The target is an HPr family phosphocarrier protein from Bacillus.

Target sequence: MKVIQSKTLTYKEPINLEKINEFFNKIKSYQFNLFLSKQGLLTNGKTLASLVSFFLILKQGDSFMLILEGKDANQALESFLDFF

Starting antibody Fv, numbered sequentially along each chain: VH: QVQLVQSGAEVKKPGSSVKVSCKASGGSLSNSAIGWVRQAPGQGLEWVGSVVPIIGRTNYARKFQGRVTITADKSSNIAYMELTSLRFEDTAVYYCARSYSEDGSWTYSTILTKMDVWGQGTTVTVSS VL: QSALTQPPSASGSPGQSVTISCTGTYNDIGDDSYVSWYQQHAGKVPKLMIFEDSKRPSGVPDRFSGSKSGNTASLTVSGLQAEDEADYYCSSADDDTDTLVFGGGTKLTVL

Predicted starting complex, target first:
């Protein structure tokens, strides 16, 4: 079954460019869509540039939403939580 | 609790367009999907389409593809259904309905079929 | 896209049980799709009675039960009461197109 999974996270430990690149490479190993959202502003995780831009505007303590959409998205969410 | 309040009745001429609004109160659209279902006089329920507001994903019934646009504005908690090139057969009550996930995780089958809160309906009459 | 097939009417006496069937194609009702059931009294908005084949929303009496076997879903109403007289619609999602279909509806009469 195709699913949507989302989780609101707190940006506790800022993510550096190396971790953003690891995050991007992990997204590419899956067949689902990944989105990041802050206050309704949606960012597609298809490009490294969009991910870098999203994380550059976050401040420590901000809330954001991680969203996965796809047939195999159900179990992948927790493995992405480790970056935060 | 969450309530859906729809815009008022419309009388339209064939060939025109209608845009029906659906405002959610008492909750956010973030973990919701909004479906649009119509019912012609004396007829059954017919699904028009749905939107998943957090990602803007839309799905439309084949019969309405090309004539319907469903949108959602998360900041105002309002969803819209616009139907163009109206015909006499489009005369119906149009409902919006919400599907909700408490944990933000659900299948598309549930998103589309678990409509647990319904608006009051908007009567659209197409006449010349 | 295929419509779901329901009997146009069903009836039972107070206290009895009635089962309403909903039959679809493999893509409409199967292992990878969920069926929901809606009740609609005359002049009222629909109400969700069953979702995910057999789950009841809060506030729906347990005399309403749902099941699914093969390409057929069933709604069973036990202990019939006068207020159960209404139209009942099944719904499912097409697994290939992420679209929803309703059955044609069943008018339940309580004799």
């Amino acid at each position: 079954m195709k699913v949507i999974q989302s989780k609101t996270l707190t940006y506790k430990e800022p993510i550096n460019l190396e971790k953003i690149n690891e995050f991007f490479n992990k997204i590419k190993s899956y067949q689902f869509n990944l989105f990041l959202s802050k206050q309704g502003l949606l960012t597609n995780g298809k490009t490294l540039a969009s991910l870098v831009s999203f994380f550059l505007i976050l401040k420590q303590g901000d809330s954001f939403m991680l969203i996965l959409e796809g047939k195999d998205a159900n179990q992948a969410l927790e493995s992405f939580l480790d970056f935060f | 609790q969450v309530q859906l309040v729809q815009s008022g009745a419309e009388v339209k001429k064939p060939g025109s367009s209608v845009k029906v609004s659906c405002k959610a109160s008492g909750g956010s659209l973030s973990n919701s999907a909004i479906g649009w279902v119509r019912q012609a006089p004396g007829q059954g329920l017919e699904w028009v389409g749905s939107v998943v507001p957090i990602i803007g994903r839309t799905n439309y019934a084949r019969k309405f593809q090309g004539r319907v646009t469903i949108t959602a504005d998360k900041s105002s908690n309002i969803a819209y259904m616009e139907l163009t090139s109206l015909r006499f057969e489009d005369t119906a009550v149009y409902y919006c309905a919400r599907s909700y996930s408490e944990d933000g995780s659900w299948t598309y089958s549930t998103i589309l079929t678990k409509m647990d809160v319904w608006g009051q309906g908007t009567t659209v009459t197409v006449s010349s | 896209q295929s419509a779901l097939t329901q009997p146009p009417s069903a009836s039972g006496s107070p206290g009895q049980s009635v089962t309403i069937s909903c039959t679809g194609t493999y893509n409409d009702i199967g292992d990878d799709s969920y069926v929901s059931w809606y009740q609609q009294h005359a002049g009222k908005v629909p109400k969700l009675m069953i979702f995910e084949d057999s789950k009841r929303p809060s506030g729906v009496p347990d005399r309403f039960s749902g099941s699914k076997s093969g390409n057929t879903a069933s709604l069973t109403v036990s202990g019939l009461q006068a207020e159960d007289e209404a139209d009942y619609y099944c719904s499912s999602a097409d697994d290939d197109t992420d679209t929803l279909v309703f059955g044609g509806g069943t008018k339940l009469t309580v004799l």

All structures here are computed, and every verdict on binding comes from a predicted score for the interface, not from a measurement.

Round 1 makes two heavy-chain mutations, p.Pro53Thr in CDR-H2 and p.Ser109Thr in CDR-H3. Neither original residue keeps steady contact with the target. The variant is superior to the starting design by the score and becomes the baseline. Thr109 now rests against target Met1, while Thr53 stays out of contact. Heavy Ile54 also reaches target Ile4, although heavy Ile55, Lys74 and Ile111 give up contacts. Threonine's extra methyl group may help cover the methionine, but the two mutations cannot be judged separately.

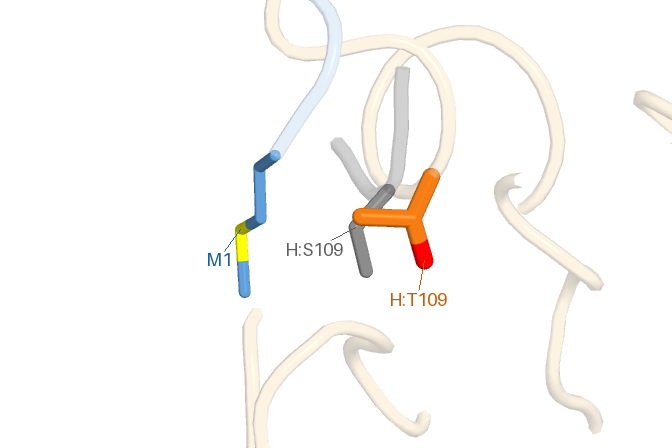
Heavy p.Ser109Thr beside target Met1, with the old side chain in gray, the new one in orange and the target in blue. Throughout, dashed lines are the polar contacts of just the one model drawn; the text counts only contacts that most of the models share.

Round 2 tries heavy p.Asp103Ser and p.Trp106Gln, both in CDR-H3. Asp103 only grazes target Ser6, whereas Trp106 lies against target Ile4 and forms a backbone-to-backbone hydrogen bond with it. The score is about level, so the baseline stays. Gln106 keeps the backbone bond but loses the packing, and heavy Thr109 leaves target Met1. Meanwhile, Ser103 bonds to the backbone of target Ser6 and heavy Ile111 returns to Ile4, gains that may offset those losses.

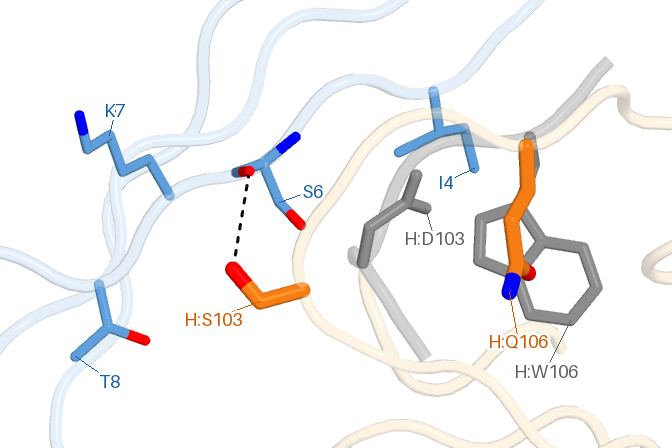
Heavy p.Trp106Gln and p.Asp103Ser with target Ile4, Ser6, Lys7 and Thr8.

Round 3 combines heavy p.Arg57Lys in CDR-H2 with light p.Asp98Gln in CDR-L3. Both old residues form salt bridges, Arg57 with target Glu69 and Asp98 with target Lys2. By the score there is little to choose between variant and baseline, and the mutations are not kept. Lys57 preserves the bridge to Glu69, though it sits near the like charge of Lys2, which Gln98 merely brushes. The light-chain bridge therefore seems dispensable here.

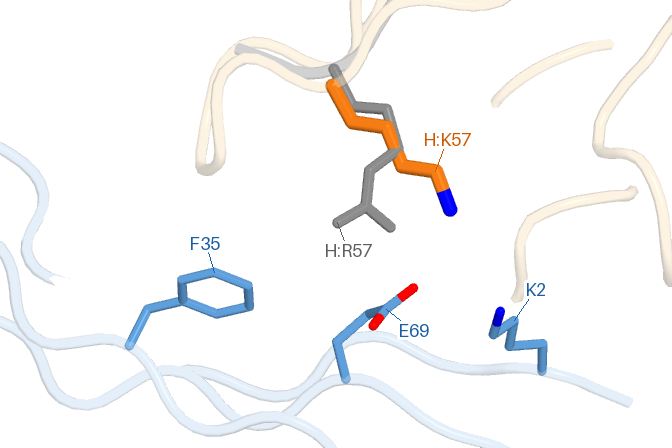
Heavy p.Arg57Lys with target Lys2, Phe35 and Glu69.

In round 4, heavy p.Arg57His replaces the partner of target Glu69, and light p.Tyr34Ile replaces a CDR-L1 ring that leans on target Met1. The result is far inferior by the score. No reliable pose emerges, so new contacts cannot be read. Histidine is shorter than arginine or lysine and mostly uncharged, so it probably cannot sustain the bridge, but losing the tyrosine could matter as much.

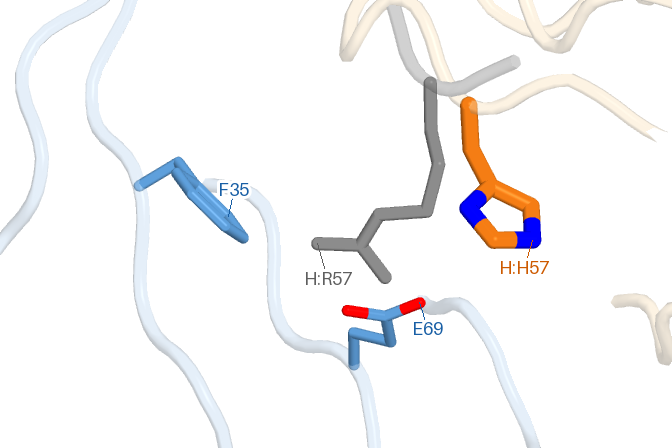
Heavy p.Arg57His with target Phe35 and Glu69.

Round 5 introduces light p.Asp31Ile and p.Ser33Ala at two CDR-L1 positions that skim target Met1. The score hardly moves, and the baseline stands. Both new residues remain at the fringe of Met1, and heavy Thr109 loses its contact there. Making a side chain more hydrophobic apparently achieves little when it is too distant to pack.

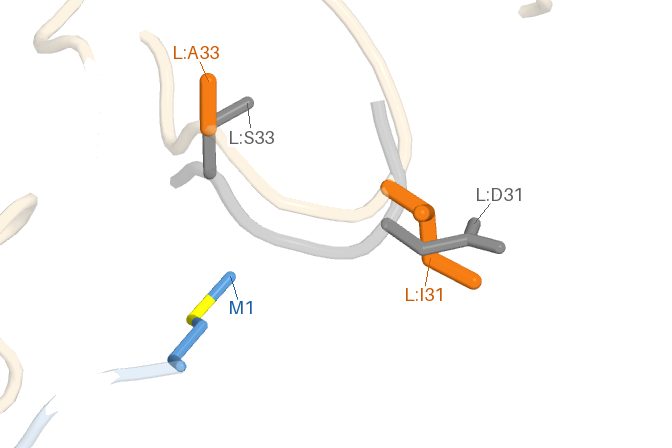
Light p.Asp31Ile and p.Ser33Ala near target Met1.

Round 6 pairs heavy p.Arg57Met with heavy p.Tyr108Arg. Arg57 supplies the bridge to target Glu69. Tyr108, in CDR-H3, hydrogen-bonds to that same glutamate, pairs its backbone with target Lys2, and packs against Lys2, Ile4 and Glu69. This variant is far inferior to the baseline by the score, and the prediction cannot place it with confidence. Methionine has no charge to offer Glu69, while arginine at 108 would trade a well-connected ring for a positive charge near Lys2. Either could be responsible.

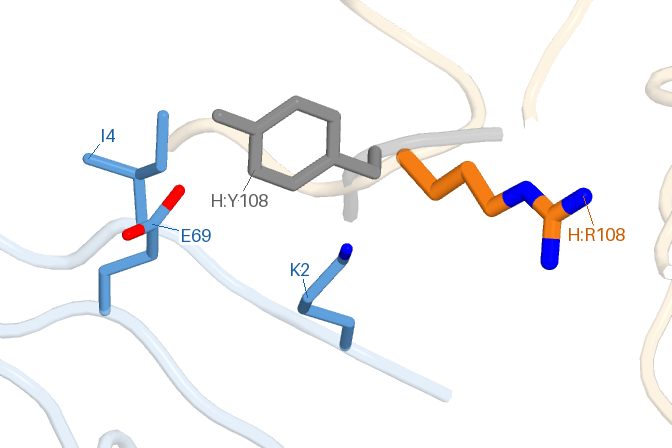
Heavy p.Tyr108Arg, laid onto the baseline pose, with target Lys2, Ile4 and Glu69.

Round 7 brings heavy p.Trp106Phe, p.Thr107Ser and p.Lys114Arg, all in CDR-H3, together with light p.Asp32Glu in CDR-L1. Trp106 packs and pairs backbones with target Ile4, Thr107 rests on target Met1, Lys114 has no lasting contact, and Asp32 grazes Met1. The score ranks the combination superior, and all four mutations enter the baseline. Each new residue keeps its predecessor's role. The gains appear elsewhere: heavy Ile55 reaches target Leu42, and heavy Ser105 bonds to the backbone of target Ser6. Smaller side chains at 106 and 107 may let the loop settle better, though no single mutation can be credited.

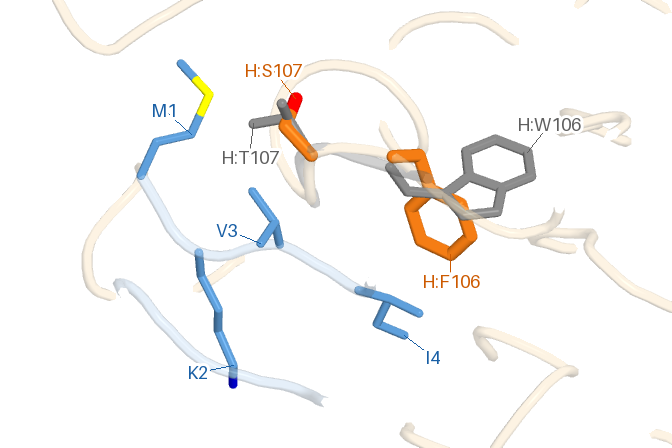
Heavy p.Trp106Phe and p.Thr107Ser with target Met1, Lys2, Val3 and Ile4.

Round 8 tests heavy p.Ile55Leu and light p.Asp98Glu. From CDR-H2, Ile55 contacts target Ile4, Phe35, Leu42, Ile67 and Glu69, while Asp98 lies against target Lys2 and forms a salt bridge with it. The pair proves far inferior by the score. Leu55 loses Ile4 and Ile67, Glu98 has no steady partner, and light Asp95 loses its bond to the Lys2 backbone. Since round 3 tolerates losing the bridge, suspicion falls more on leucine, whose different branching may fit this hydrophobic patch poorly.

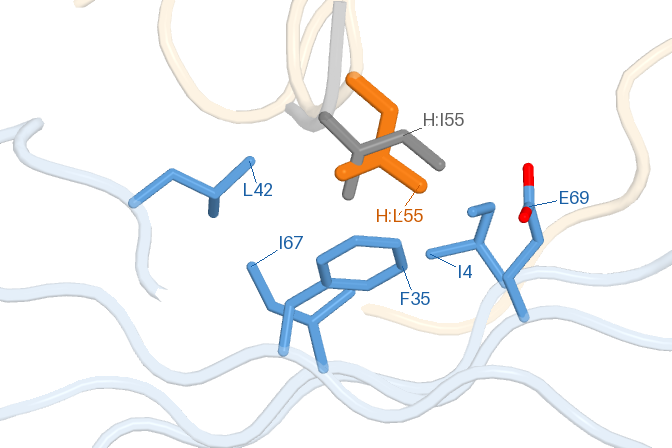
Heavy p.Ile55Leu with target Ile4, Phe35, Leu42, Ile67 and Glu69.

Round 9 makes heavy p.Ser105Thr and p.Ser107Asp. Ser105 lies against target Gln5 and bonds to the backbone of target Ser6, and Ser107 touches target Met1. By the score, the outcome is far inferior. Thr105 stays on Gln5 but loses the hydrogen bond, and Asp107 remains on Met1. Farther off, heavy Ile55 leaves target Leu42, and light Asp95 and Asp96 lose their links to target Lys2 and Lys71. An added methyl at 105, or a charge against the nonpolar methionine side chain, may unsettle the loop.

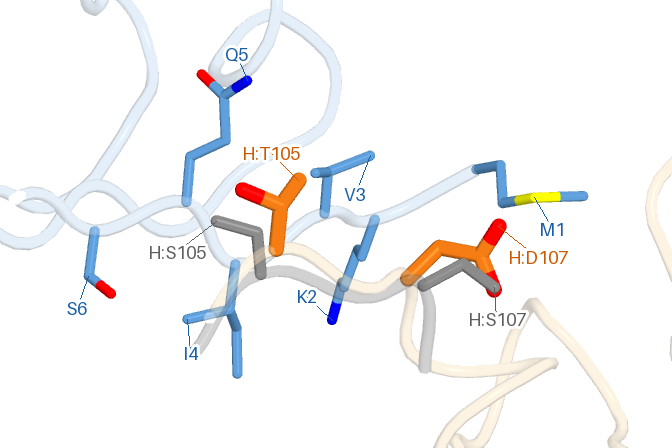
Heavy p.Ser105Thr and p.Ser107Asp along target Met1 through Ser6.

Round 10 carries heavy p.Ala33His, p.Thr53Pro and p.Asp103Glu, plus light p.Glu32Tyr. Ala33, in CDR-H1, and Thr53 have no stable target contact; Asp103 bonds through its backbone to target Ser6, and Glu32 skims target Met1. The variant comes out inferior by the score and is dropped. His33 and Pro53 make no steady contact, Tyr32 stays peripheral, and Glu103 only brushes Ser6. Heavy Ser105 also loses its bond to Ser6, and light Asp96 its bridge to target Lys71. A looser hold around Ser6 is a plausible cause, but the blame cannot be assigned to one mutation.

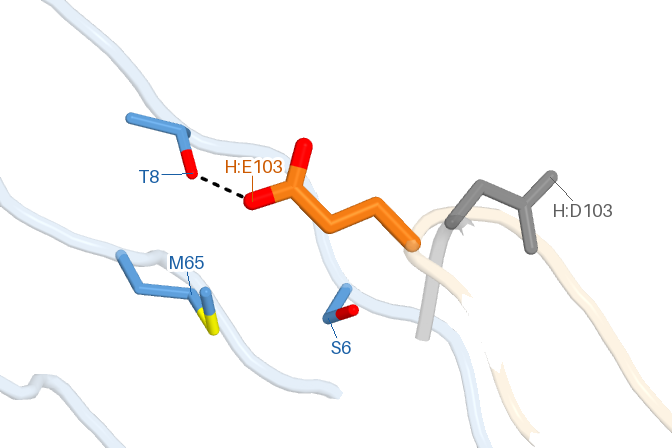
Heavy p.Asp103Glu with target Ser6, Thr8 and Met65.

Round 11 applies heavy p.Gly104Asp and p.Phe106Gln. The Gly104 backbone bonds to target Ser6, and Phe106 both packs and pairs backbones with target Ile4. The baseline is far superior to this variant by the score. The pose shifts: Asp104 loses contact, Gln106 pairs with target Thr8, and heavy Tyr108 pairs with Ser6. CDR-H3 has apparently slid along the target strand. Glycine may permit a turn that aspartate disfavors, and the ring may help hold the loop in register.

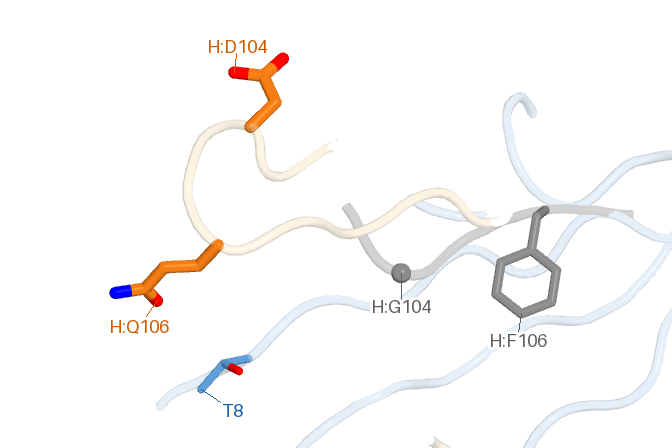
Heavy p.Phe106Gln and p.Gly104Asp with target Thr8, the old binder laid onto the new pose.

Round 12 combines heavy p.Asn31Gly with light p.Tyr34Gln, p.Asp95Asn and p.Asp98Asn. Asn31, in CDR-H1, grazes target Met65. Tyr34 and CDR-L3 Asp95 lie against target Met1, Asp95 also bonds to the backbone of target Lys2, and Asp98 bridges to that lysine. The score puts the variant far below the baseline. Gly31 and Gln34 have no steady contacts, the two asparagines barely reach the target, and light Asp96 loses its bridge to target Lys71. Removing a ring and two negative charges together probably weakens the light chain's predicted grip on the target's N-terminus.

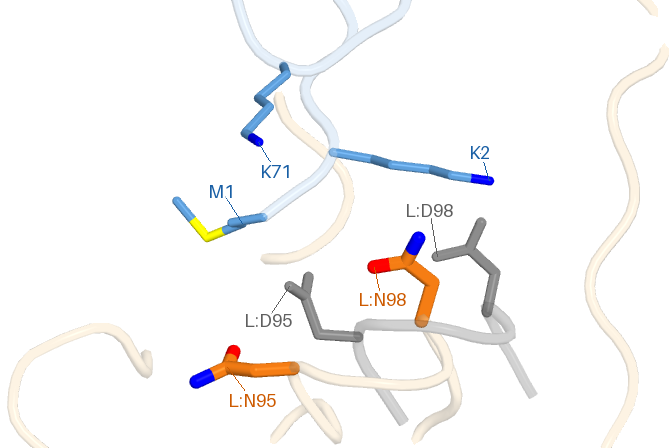
Light p.Asp95Asn and p.Asp98Asn with target Met1, Lys2 and Lys71.

Round 13 makes heavy p.Met115Leu in CDR-H3 and light p.Ala93Val in CDR-L3, where neither old residue has a steady target contact. This design is superior by the score, and both mutations are carried forward. Leu115 and Val93 also stay clear of the target, and light Asp95 even loses its bond to the backbone of target Lys2. The contacts do not explain the gain; better packing beneath the loops is one possibility.

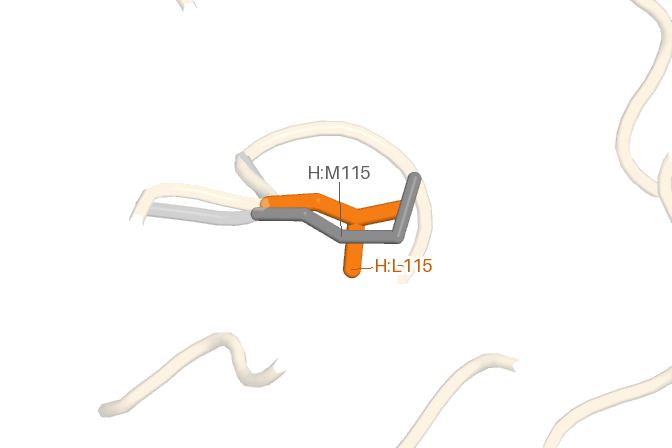
Heavy p.Met115Leu, with no target residue close enough to draw.

Round 14 joins heavy p.Phe106Gln to heavy p.Asp116Leu. Phe106 has its packing and backbone bond with target Ile4, while Asp116, at the base of CDR-H3, is out of contact. The variant is far inferior by the score. Gln106 retains only the backbone bond, and Leu116 contacts nothing on the target. Heavy Ile111 reaches Ile4, but heavy Ile55 leaves target Leu42 and Ile67, and heavy Gly104 loses its bond to target Ser6. Both the missing ring and an altered loop base could contribute.

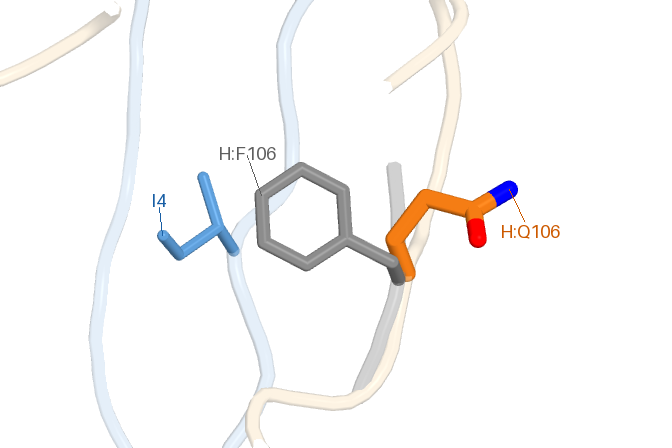
Heavy p.Phe106Gln beside target Ile4.

Round 15 takes heavy p.Phe106Gln with light p.Glu32Asp. Phe106 sits on target Ile4 as before, and in this baseline Glu32 packs against target Met1 and bonds to its backbone. By the score, the pair is far inferior. Gln106 again keeps the backbone bond without the packing, and the shorter Asp32 scarcely reaches Met1. Heavy Ile55 loses target Leu42, and heavy Ser105 its bond to target Ser6. Glutamine at 106 repeatedly gives up packing on Ile4, yet round 2 tolerates it, so its cost probably depends on the surrounding residues.

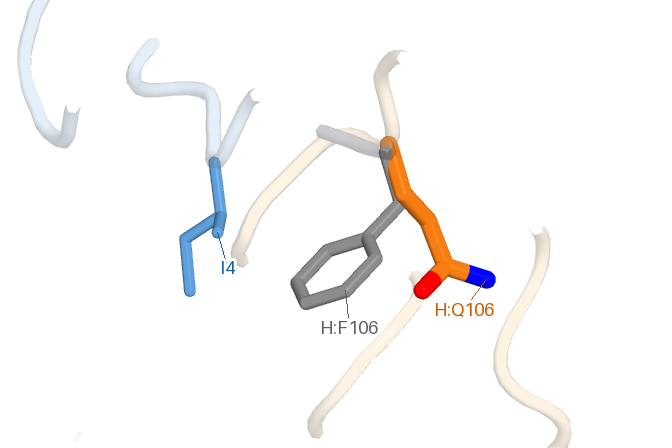
Heavy p.Phe106Gln next to target Ile4.

Round 16 tries heavy p.Ile111Pro and p.Asp116Leu, at CDR-H3 positions with no steady target contact in the baseline. The score finds this variant far inferior. Neither new residue engages the target, yet the pose moves: heavy Phe106 pairs its backbone with target Ser6, heavy Ile54 leaves target Ile4, and heavy Ile55 leaves target Glu69. Proline restricts the backbone and leucine removes a charge from the loop's base, so either might reshape CDR-H3 indirectly.

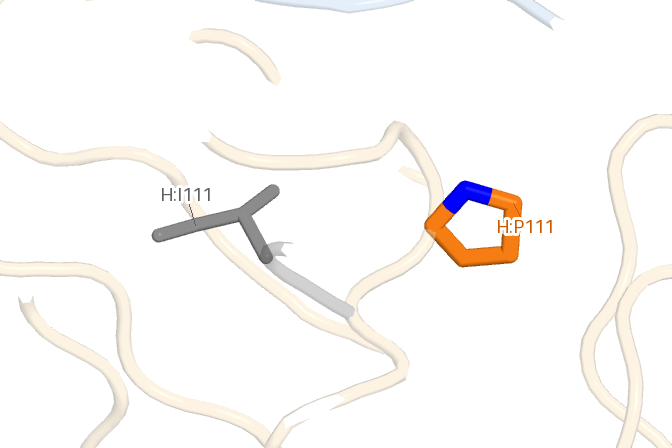
Heavy p.Ile111Pro, with the old binder laid onto the new pose and no target residue near enough to draw.

The best design is the baseline from round 13. It carries heavy p.Pro53Thr, p.Trp106Phe, p.Thr107Ser, p.Ser109Thr, p.Lys114Arg and p.Met115Leu, with light p.Asp32Glu and p.Ala93Val. It is far superior to the start by the score, and its interface is predicted with moderate confidence.

Final sequence: VH: QVQLVQSGAEVKKPGSSVKVSCKASGGSLSNSAIGWVRQAPGQGLEWVGSVVTIIGRTNYARKFQGRVTITADKSSNIAYMELTSLRFEDTAVYYCARSYSEDGSFSYTTILTRLDVWGQGTTVTVSS VL: QSALTQPPSASGSPGQSVTISCTGTYNDIGDESYVSWYQQHAGKVPKLMIFEDSKRPSGVPDRFSGSKSGNTASLTVSGLQAEDEADYYCSSVDDDTDTLVFGGGTKLTVL

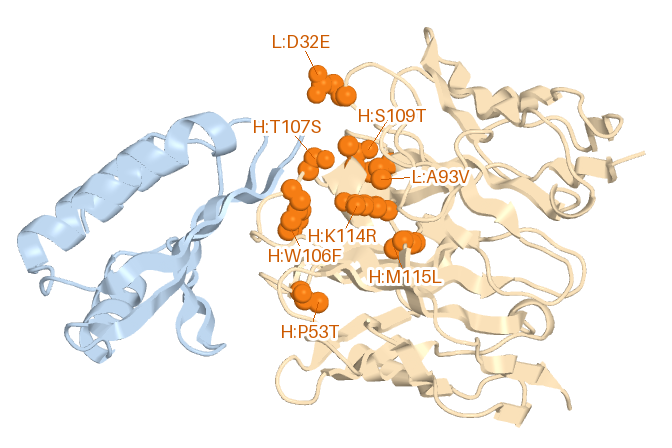
The final complex, with the target in pale blue, the binder in pale orange and side chains that differ from the start as orange spheres.

Against this target, the predictions favor a CDR-H3 that runs alongside target Met1 through Ser6, with heavy Phe106 and Tyr108 pairing backbones with Ile4 and Lys2 and laying their rings on Ile4. Small residues suit the positions around them: heavy Gly104 and Ser105 bond to target Ser6, while Ser107 and Thr109 cover target Met1. Heavy Ile54 and Ile55 supply branched hydrophobic side chains for the patch formed by target Ile4, Phe35, Leu42, Met65 and Ile67. Target Glu69 appears to want a long positive side chain at heavy 57, arginine or lysine, plus the hydrogen bond from Tyr108. On the light chain, Glu32 and Tyr34 hold target Met1, and Asp95 and Asp98 meet target Lys71 and Lys2, although the Asp98 bridge can be spared in at least one setting.

The predictions argue against removing the charge at heavy 57, replacing the interface rings with polar residues, enlarging heavy 104 or 105, putting a charge at heavy 107, or neutralizing several light-chain acids at once. They also urge caution with leucine at heavy 55 or 116 and proline at heavy 111. Because these mutations are all tested in combination, each warning is an inference. What the predictions favor overall is modest change in and beneath the loops that leaves the backbone pairing in register.